# A nanobody against a phage head-tail connector protein

A glutamate stands out from a helix of the phage gp6-like head-tail connector protein from Thermoactinomycetaceae, and the starting nanobody wraps the backbone of its CDR2 loop around it. Every structure and binding outcome here is predicted by computation, and none is measured.

Target sequence: MTVDEVKALLRISGTQHDSYLSVILPMAKEFVTTYCNREFKDDQGAESFPDGVKIAIAKICEFHMKQSGVQSETLARHSVTYSNEYPSEIKTILNNYRRPKFV

Starting nanobody: QVQLQESGGGLVQPGGSLRLSCAASGRTSDFIAMGWFRQAPGKGREFVASIFKGGLVTDYTDSVKGRFTISRDNAKNTMYLQMNNLKPEDTATYYCARQKKFTLSRSESIFDHWGQGTQVTVSS

Predicted structure:
Amino acid sequence: MTVDEVKALLRISGTQHDSYLSVILPMAKEFVTTYCNREFKDDQGAESFPDGVKIAIAKICEFHMKQSGVQSETLARHSVTYSNEYPSEIKTILNNYRRPKFV
Amino acid sequence: QVQLQESGGGLVQPGGSLRLSCAASGRTSDFIAMGWFRQAPGKGREFVASIFKGGLVTDYTDSVKGRFTISRDNAKNTMYLQMNNLKPEDTATYYCARQKKFTLSRSESIFDHWGQGTQVTVSS
Repeated sequence: MTVDEVKALLRISGTQHDSYLSVILPMAKEFVTTYCNREFKDDQGAESFPDGVKIAIAKICEFHMKQSGVQSETLARHSVTYSNEYPSEIKTILNNYRRPKFV
Repeated sequence: QVQLQESGGGLVQPGGSLRLSCAASGRTSDFIAMGWFRQAPGKGREFVASIFKGGLVTDYTDSVKGRFTISRDNAKNTMYLQMNNLKPEDTATYYCARQKKFTLSRSESIFDHWGQGTQVTVSS
């Protein structure tokens, strides 16, 4: 999943958010991987997110963009450091993809 | 009960290489990220590097960028720090640590479990 794919899902044009998204997108991928307790990879080890997970990733990126209103990599790191709990809509989507944690 | 055990420290000449390992045991299912800190004699503990559980996000302090590489093997619950081109100023006790909160920070306060440390000495 790429910055361009996120922009397409969010209907963003231009490149003014690219630096910000370059920081936020990997963090969004880390969040869904951790929340769902799975790596989302194909048989060759390449990244393979289901479409529902891609929508959730894009919504996480949108949440950070609206909360901070910033377009720089420096402010993106600050935003992630102070991020709040994501909206329940995002977790509702991701709950369909979770694996159980057996300890 | 989570236990973190560092290994791979030792004495090397300047320019040499070492690979540190941090094996995690016990309840490891709630890890968010792991990291390396180091403490030289008479100094505070400083951030070296961190890696999130998915391996997609890493962070490095500026003085080690390009020389150190952090990695994970989630199947073995083990984190690694490959240290290349070592310098005398890299001499320290290296600690691995675990982070449970989903945040991107270099502060030791977000890390809630620590290993006992492994000594790295770069000879003068």

Numbering runs sequentially along each chain and follows no antibody scheme. The glutamate is target Glu30, which hydrogen-bonds to the backbone of binder Gly54, Gly55, Leu56 and Val57. Binder Phe52 and Phe102 lie against target Met27 and Glu30, and binder Thr103 meets target Thr81. Each variant is made from, and compared with, the working design, meaning the best so far.

## Leu56Tyr

Does Leu56Tyr impair binding to the target?

Prediction: No, it improves binding. In CDR2, leucine rests against target Lys29 and Glu30. Tyrosine keeps those contacts and the backbone bond to Glu30, and also reaches target Pro26 and Phe49. Its broad ring probably covers this hydrophobic patch more fully, outweighing the lost contact between binder Thr103 and target Thr81. Tyr56 enters the working design.

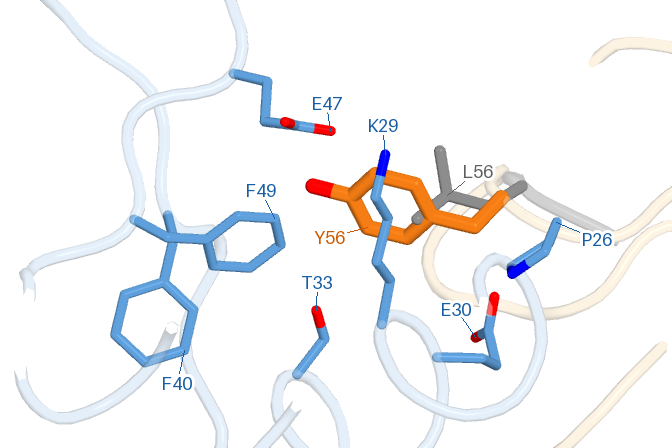
Leu56Tyr, with the old side chain in gray, the new one in orange and target residues, including Pro26, Lys29, Glu30 and Phe49, in blue. In every panel, a dashed line is a polar contact in that particular model; the text follows the consensus of the predictions, so the two can differ.

## Gly54Val/Phe102Leu

Before Gly54Val/Phe102Leu goes on an order sheet, does it hurt binding?

Prediction: Yes, binding suffers badly, and no reliable complex emerges. In the working design, binder Gly54 bonds to target Glu30, while Phe102 in CDR3 lies against target Thr34 and pairs backbones with Tyr82. Valine may strain the CDR2 turn, or leucine may fit the CDR3 site poorly. Neither change is kept.

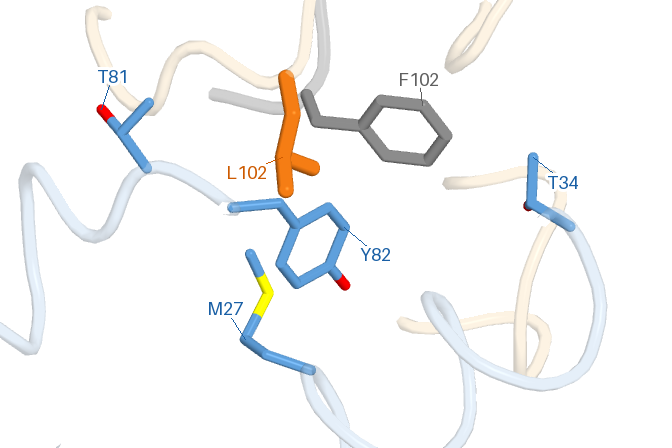
Phe102Leu overlaid on the earlier pose, near target Met27, Thr34, Thr81 and Tyr82.

## Gly54Arg/Tyr56Asn/Val57Ile/Leu104Met

Could Gly54Arg/Tyr56Asn/Val57Ile/Leu104Met boost binding?

Prediction: No, it likely reduces binding sharply, leaving no dependable pose. The CDR2 changes rework the loop around target Pro26, Met27 and Glu30, replacing the tyrosine ring with a small polar group. In CDR3, the replaced Leu104 pairs backbones with target Val80. No single change can be blamed, and all are dropped.

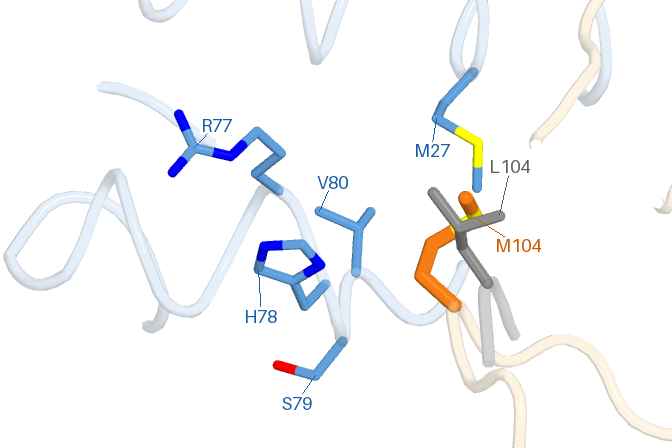
Leu104Met overlaid on the earlier pose, near target Met27, Arg77 and Val80.

## Ile32Ser/Leu104Tyr

Following Ile32Ser/Leu104Tyr, how does the binder compare with the working design?

Prediction: It binds better. Position 32 in CDR1 only grazes target Thr34 with either side chain. Position 104 trades its backbone bond with target Val80 for contact with Met27 and Arg77, whose long side chains can suit an aromatic face.

Binder Lys53 gains a hydrogen bond to target Asn37, binder Asn74 reaches target Glu39, and binder Thr103 regains target Thr81, although binder Phe102 leaves target Tyr82. Tyrosine is the more visible contributor, but the changes are not tested apart. Both are carried forward.

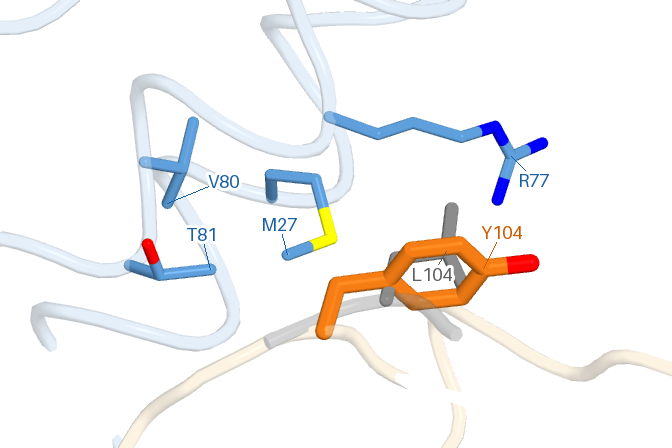
Leu104Tyr near target Met27, Arg77, Val80 and Thr81.

## Gln99Ser

Does Gln99Ser weaken binding?

Prediction: Yes, it does. Neither side chain at this CDR3 position has a lasting contact with the target, yet binder Phe102 loses touch with target Met27. The effect may be indirect, through the shape of the loop. The working design keeps Gln99.

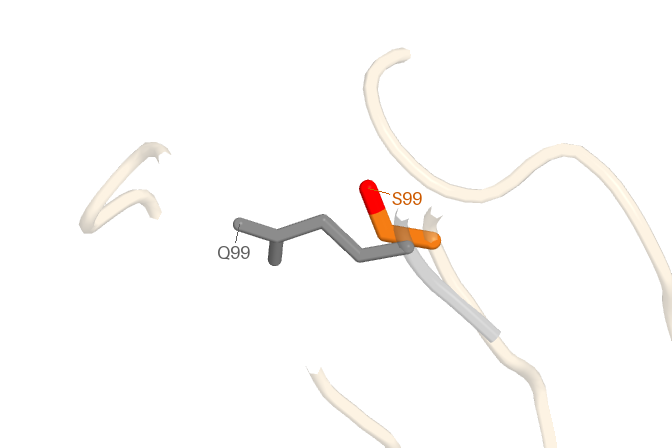
Gln99Ser, with no target residue near enough to draw.

## Ala33Arg/Ile110Val

Does Ala33Arg/Ile110Val impair binding?

Prediction: Yes, binding is impaired. Both positions, in CDR1 and CDR3, stay clear of the target. Binder Ser32 settles against target Thr34 and binder Tyr56 bonds to target Glu47, but binder Phe102, Thr103 and Tyr104 lose target Met27, Thr81 and Arg77 respectively. CDR3 appears to sit less snugly, and the pair is set aside.

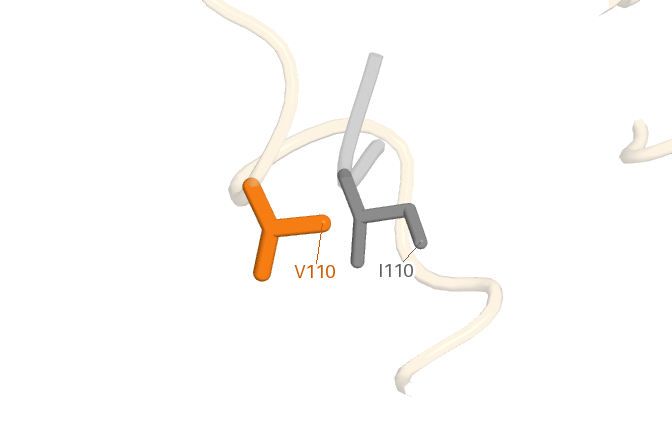
Ile110Val, with no target residue within drawing range.

## Ser32Pro/Met34Ala/Tyr56Ala/Val57Leu

Would a binder ordered with Ser32Pro/Met34Ala/Tyr56Ala/Val57Leu lose any binding?

Prediction: Yes, a great deal, and it cannot be placed with confidence. Alanine removes the ring that covers target Pro26 and Phe49, and leucine alters the neighbor lying against target Met27. Binder Ser32 and Met34 have little or no target contact, but proline and a smaller side chain could distort CDR1. The working design stands.

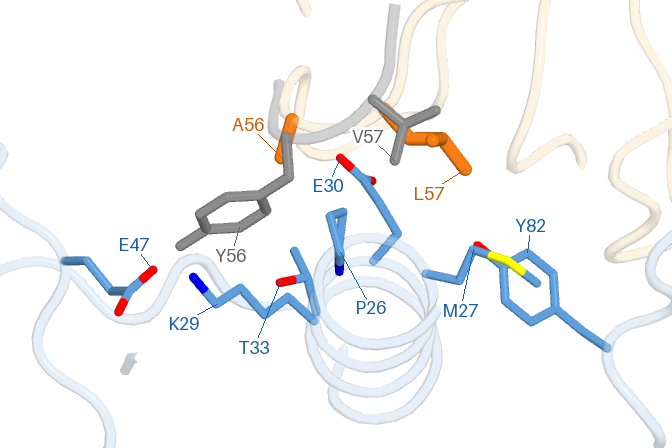
Tyr56Ala and Val57Leu near target Pro26, Met27, Lys29 and Glu30.

## Tyr56Leu

Could Tyr56Leu boost binding?

Prediction: No, it likely reduces binding. Leucine retains target Lys29 and Glu30, backbone bond included, but gives up Pro26 and Phe49. This reversal on its own supports the inference that the ring's extra reach matters. Tyr56 stays.

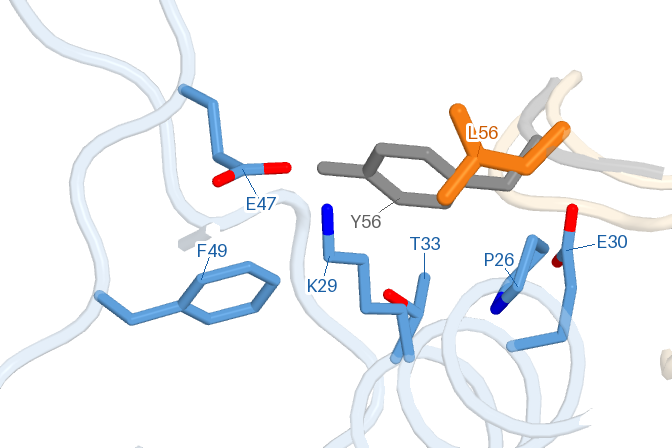
Tyr56Leu near target Pro26, Lys29, Glu30 and Phe49.

## Ser29Ala/Lys53Phe/Gly55His/Phe102Met

How does Ser29Ala/Lys53Phe/Gly55His/Phe102Met compare with the working design?

Prediction: It binds far worse, with no trustworthy pose. Binder Ser29 only brushes target Asn37, but phenylalanine cannot reproduce the side-chain hydrogen bond available from Lys53 to that residue. Histidine may crowd the turn around target Glu30, and flexible methionine replaces a ring nestled among target Met27, Phe31 and Thr34. Any of these could contribute, and none is kept.

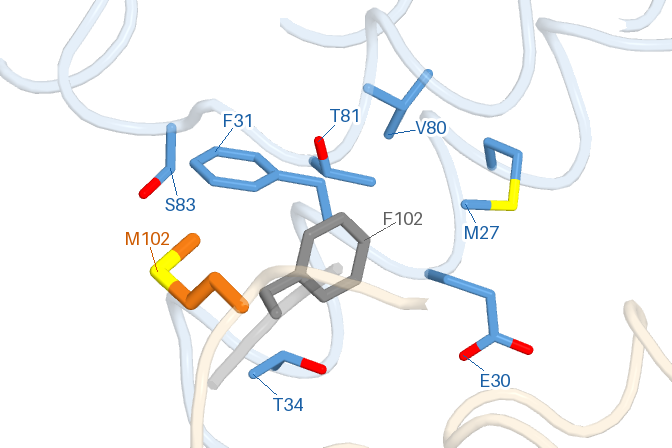
Phe102Met overlaid on the earlier pose, near target Met27, Glu30, Phe31 and Thr34.

## Gln99Ser/Lys100Asn

Does Gln99Ser/Lys100Asn weaken binding?

Prediction: Yes, it does. Neither CDR3 position holds a contact with the target before or after. As with Gln99Ser alone, binder Phe102 slips off target Met27, again suggesting an effect on the loop. The pair is not adopted.

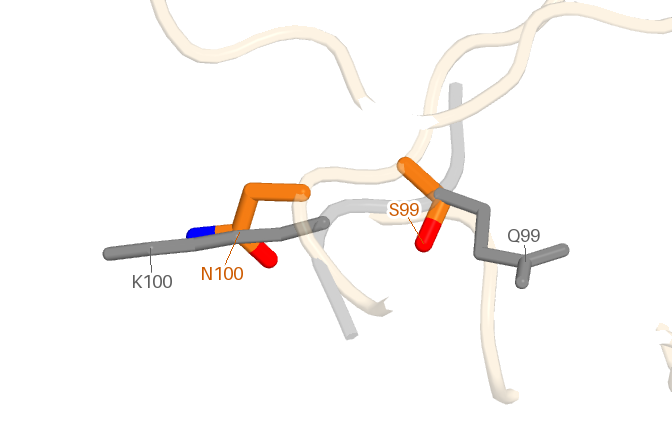
Gln99Ser and Lys100Asn, with no target residue near enough to draw.

## Lys100Asn

Does Lys100Asn alone impair binding?

Prediction: Yes, severely, and no credible complex forms. Binder Lys100 has no persistent target contact, so the contacts do not explain this. The same change costs less alongside Ser99, which suggests that these neighbors influence each other. The working design is unchanged.

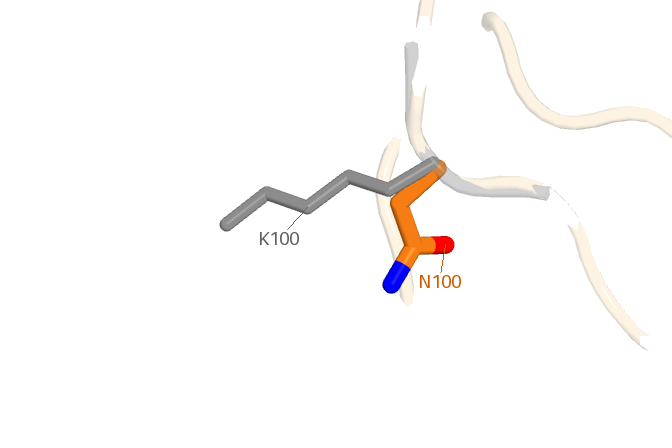
Lys100Asn overlaid on the earlier pose, with no target residue within drawing range.

## Ser32Ala/Gly54Arg/Tyr56Ile/Tyr104Leu

Before anyone orders Ser32Ala/Gly54Arg/Tyr56Ile/Tyr104Leu, does it hurt binding?

Prediction: Yes, binding suffers heavily. Binder Arg54 gains a salt bridge to target Glu39 and a hydrogen bond to Asn37, but the pose shifts, and binder Lys53 and Asn74 lose their bonds to those residues. Binder Gly55 lets go of target Glu30.

Meanwhile Ile56 misses target Phe49, Leu104 trades target Arg77 for a backbone bond with Val80, and Ala32 leaves target Thr34. The new polar contacts apparently fail to offset these losses, and the variant is discarded.

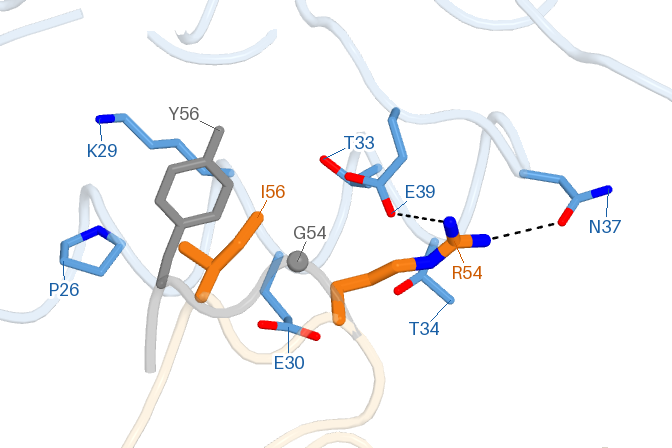
Tyr56Ile and Gly54Arg near target Pro26, Glu30, Asn37 and Glu39.

## Ser29Trp/Phe52Met/Tyr56Ser/Phe102Val

Could Ser29Trp/Phe52Met/Tyr56Ser/Phe102Val strengthen binding?

Prediction: No, it likely weakens binding greatly, and the pose becomes uncertain. The variant removes the binder rings at 52, 56 and 102, all of which lie against target Glu30, and adds a bulky one near target Asn37. Lost hydrophobic coverage is a plausible cause, though no change is isolated. None is retained.

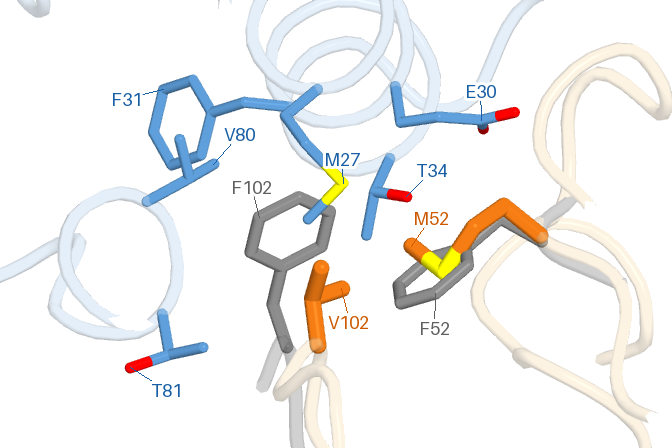
Phe102Val and Phe52Met overlaid on the earlier pose, near target Met27, Glu30, Phe31 and Thr34.

## Gly54Lys/Thr103Val

Following Gly54Lys/Thr103Val, how does the binder compare?

Prediction: It binds much worse than the working design. Binder Val103 keeps the contact with target Thr81, and Lys54 forms a salt bridge with target Glu39. However, the pose moves, breaking the hydrogen bonds from binder Lys53, Val57 and Asn74 to target Asn37, Glu30 and Glu39 respectively. As with arginine, a long side chain at 54 may displace existing bonds. Both changes are dropped.

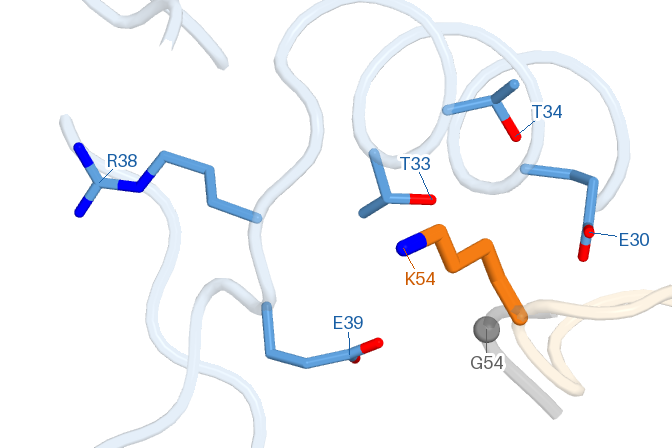
Gly54Lys near target Glu30, Thr33, Thr34 and Glu39.

## Asp30Ser

Does Asp30Ser weaken binding?

Prediction: Yes, drastically, with no reliable placement on the target. Binder Asp30 in CDR1 makes only glancing contact with target Lys101. Serine removes a negative charge beside that lysine, so lost attraction is a possible cause, though so light a contact hardly explains so large a drop. Asp30 stays.

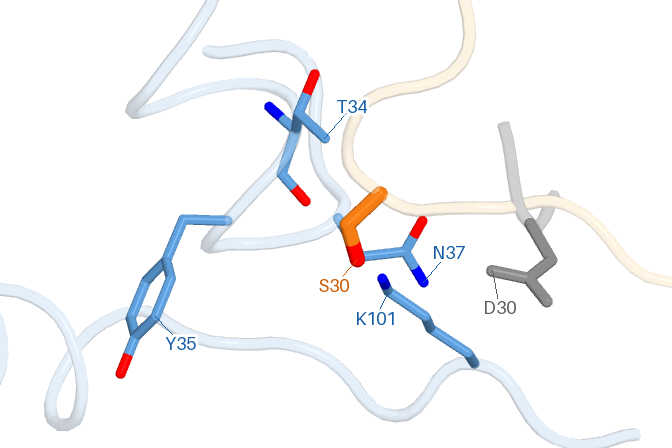
Asp30Ser overlaid on the earlier pose, near target Thr34, Asn37 and Lys101.

## Asp30Arg/Phe102Tyr

Does Asp30Arg/Phe102Tyr impair binding?

Prediction: Yes, greatly, and no convincing pose remains. Arginine puts a positive charge near target Lys101, while tyrosine adds a hydroxyl to the ring lodged by target Phe31, Thr34 and Val80. Since replacing binder Asp30 is already costly in the model, this says little about Tyr102 itself. Neither is kept.

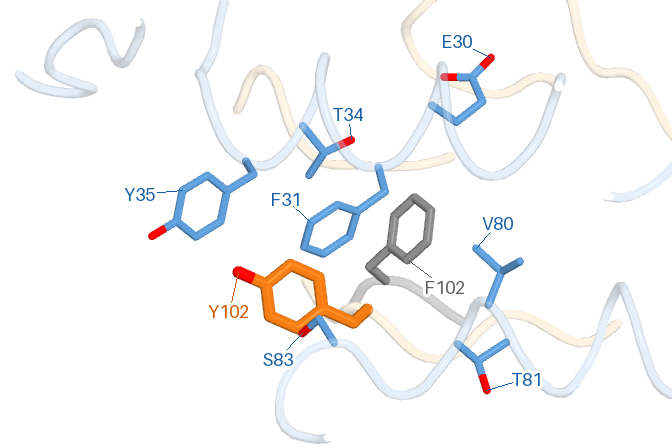
Phe102Tyr overlaid on the earlier pose, near target Glu30, Phe31, Thr34 and Val80.

## Tyr104Trp

Before Tyr104Trp is ordered, does it hurt binding?

Prediction: Yes, binding suffers greatly, and the complex cannot be modelled reliably. Binder Tyr104 lies against target Met27 and Arg77. Tryptophan is also aromatic, but its wider ring system may not fit there. The working design keeps tyrosine.

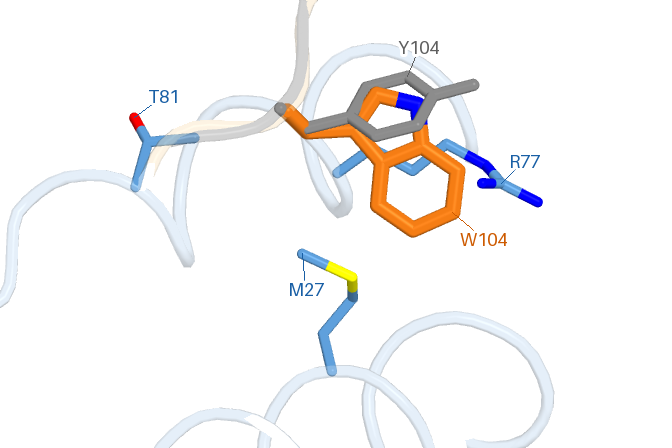
Tyr104Trp overlaid on the earlier pose, near target Met27, Arg77 and Thr81.

## Ala33Arg/Gln99Ser/Lys100Asn/Phe102Ile

Could Ala33Arg/Gln99Ser/Lys100Asn/Phe102Ile boost binding?

Prediction: Yes, it likely does. Binder Ile102 keeps target Met27, Glu30, Phe31 and Thr34, and exchanges Val80 and Thr81 for Tyr82, with which it also pairs backbones. Binder Ser29, Ser32 and Phe52 gain contact with target Lys101, Thr34 and Met27 respectively, while binder Thr103 leaves target Thr81.

Binder positions 33, 99 and 100 still make no lasting target contact, and each of their changes appears earlier in a losing variant. Perhaps they shape the loops in a way that suits isoleucine, but the credit belongs to the set. All are carried forward.

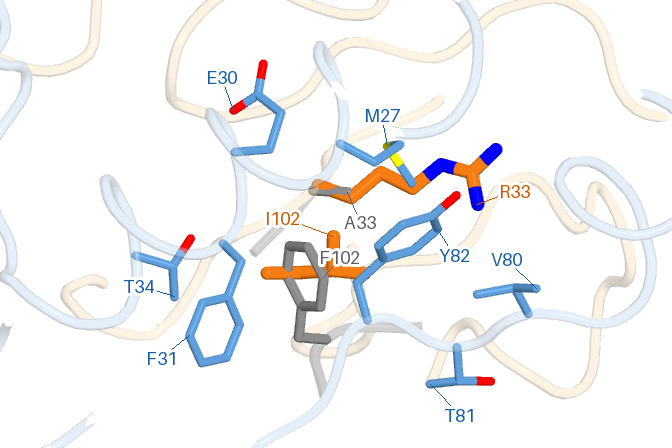
Phe102Ile and Ala33Arg, with target residues including Met27, Phe31, Thr34 and Tyr82.

## Val57Thr/Ile102Phe/Tyr104Leu/Ser107Asp

How does Val57Thr/Ile102Phe/Tyr104Leu/Ser107Asp compare with the working design?

Prediction: It binds far worse. Binder Phe102 reproduces the contacts of isoleucine, and position 107 stays away from the target. The more polar Thr57 keeps its backbone bond to target Glu30 but loses its packing against Pro26 and Glu30. Leu104 gives up target Val23 and Tyr82, including tyrosine's hydrogen bond to the Val23 backbone.

Binder Ser32, Lys53 and Gly54 also lose contacts with target Thr34, Thr33 and Lys41 respectively. Positions 57 and 104 are the likelier causes, though neither is isolated. The variant is discarded.

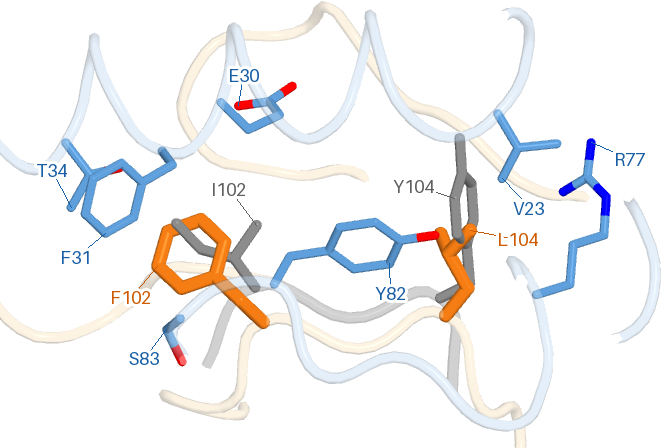
Ile102Phe and Tyr104Leu near target Val23, Phe31, Arg77 and Tyr82.

## What this target wants from a binder

The best design overall carries Ile32Ser/Ala33Arg/Leu56Tyr/Gln99Ser/Lys100Asn/Phe102Ile/Leu104Tyr. It is predicted to bind far better than the starting nanobody, with a confidently modelled interface.

Final sequence: QVQLQESGGGLVQPGGSLRLSCAASGRTSDFSRMGWFRQAPGKGREFVASIFKGGYVTDYTDSVKGRFTISRDNAKNTMYLQMNNLKPEDTATYYCARSNKITYSRSESIFDHWGQGTQVTVSS

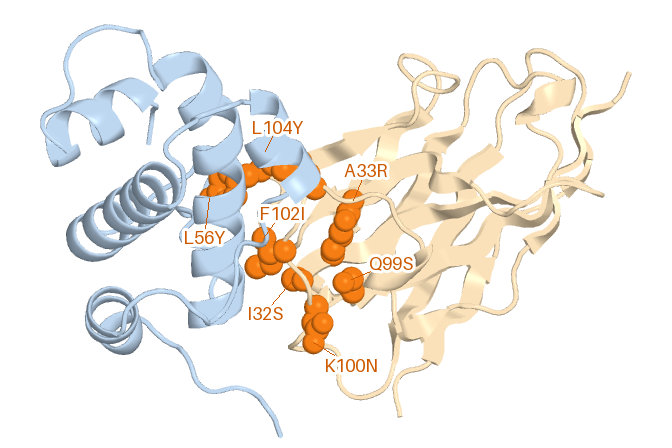
The final complex, with the target in pale blue, the binder in pale orange and the side chains that differ from the start as orange spheres.

The predictions favor a CDR2 backbone that cradles target Glu30 through binder positions 54 to 57, with glycines at 54 and 55. Hydrophobic side chains surround it: Phe52 and Val57 against target Met27, and Tyr56 reaching target Pro26 and Phe49. That tyrosine has the clearest support, being tested alone in both directions.

In CDR3, they favor a hydrophobic residue at 102 against target Met27, Phe31 and Thr34, here isoleucine together with binder Arg33, Ser99 and Asn100. Tyrosine suits 104, where it lies against target Met27, Arg77 and Tyr82 and bonds to the Val23 backbone. At the rim, binder Asp30 forms a salt bridge with target Lys101, and binder Lys53 and framework Asn74 bond to target Asn37 and Glu39.

The predictions argue against shrinking binder Tyr56, enlarging Tyr104 to tryptophan or removing the charge of Asp30. Every variant replacing Gly54 also fares poorly, even with a new salt bridge, although always alongside other changes. Positions away from the target need care too, since changes that lower predicted binding alone can belong to a combination that raises it.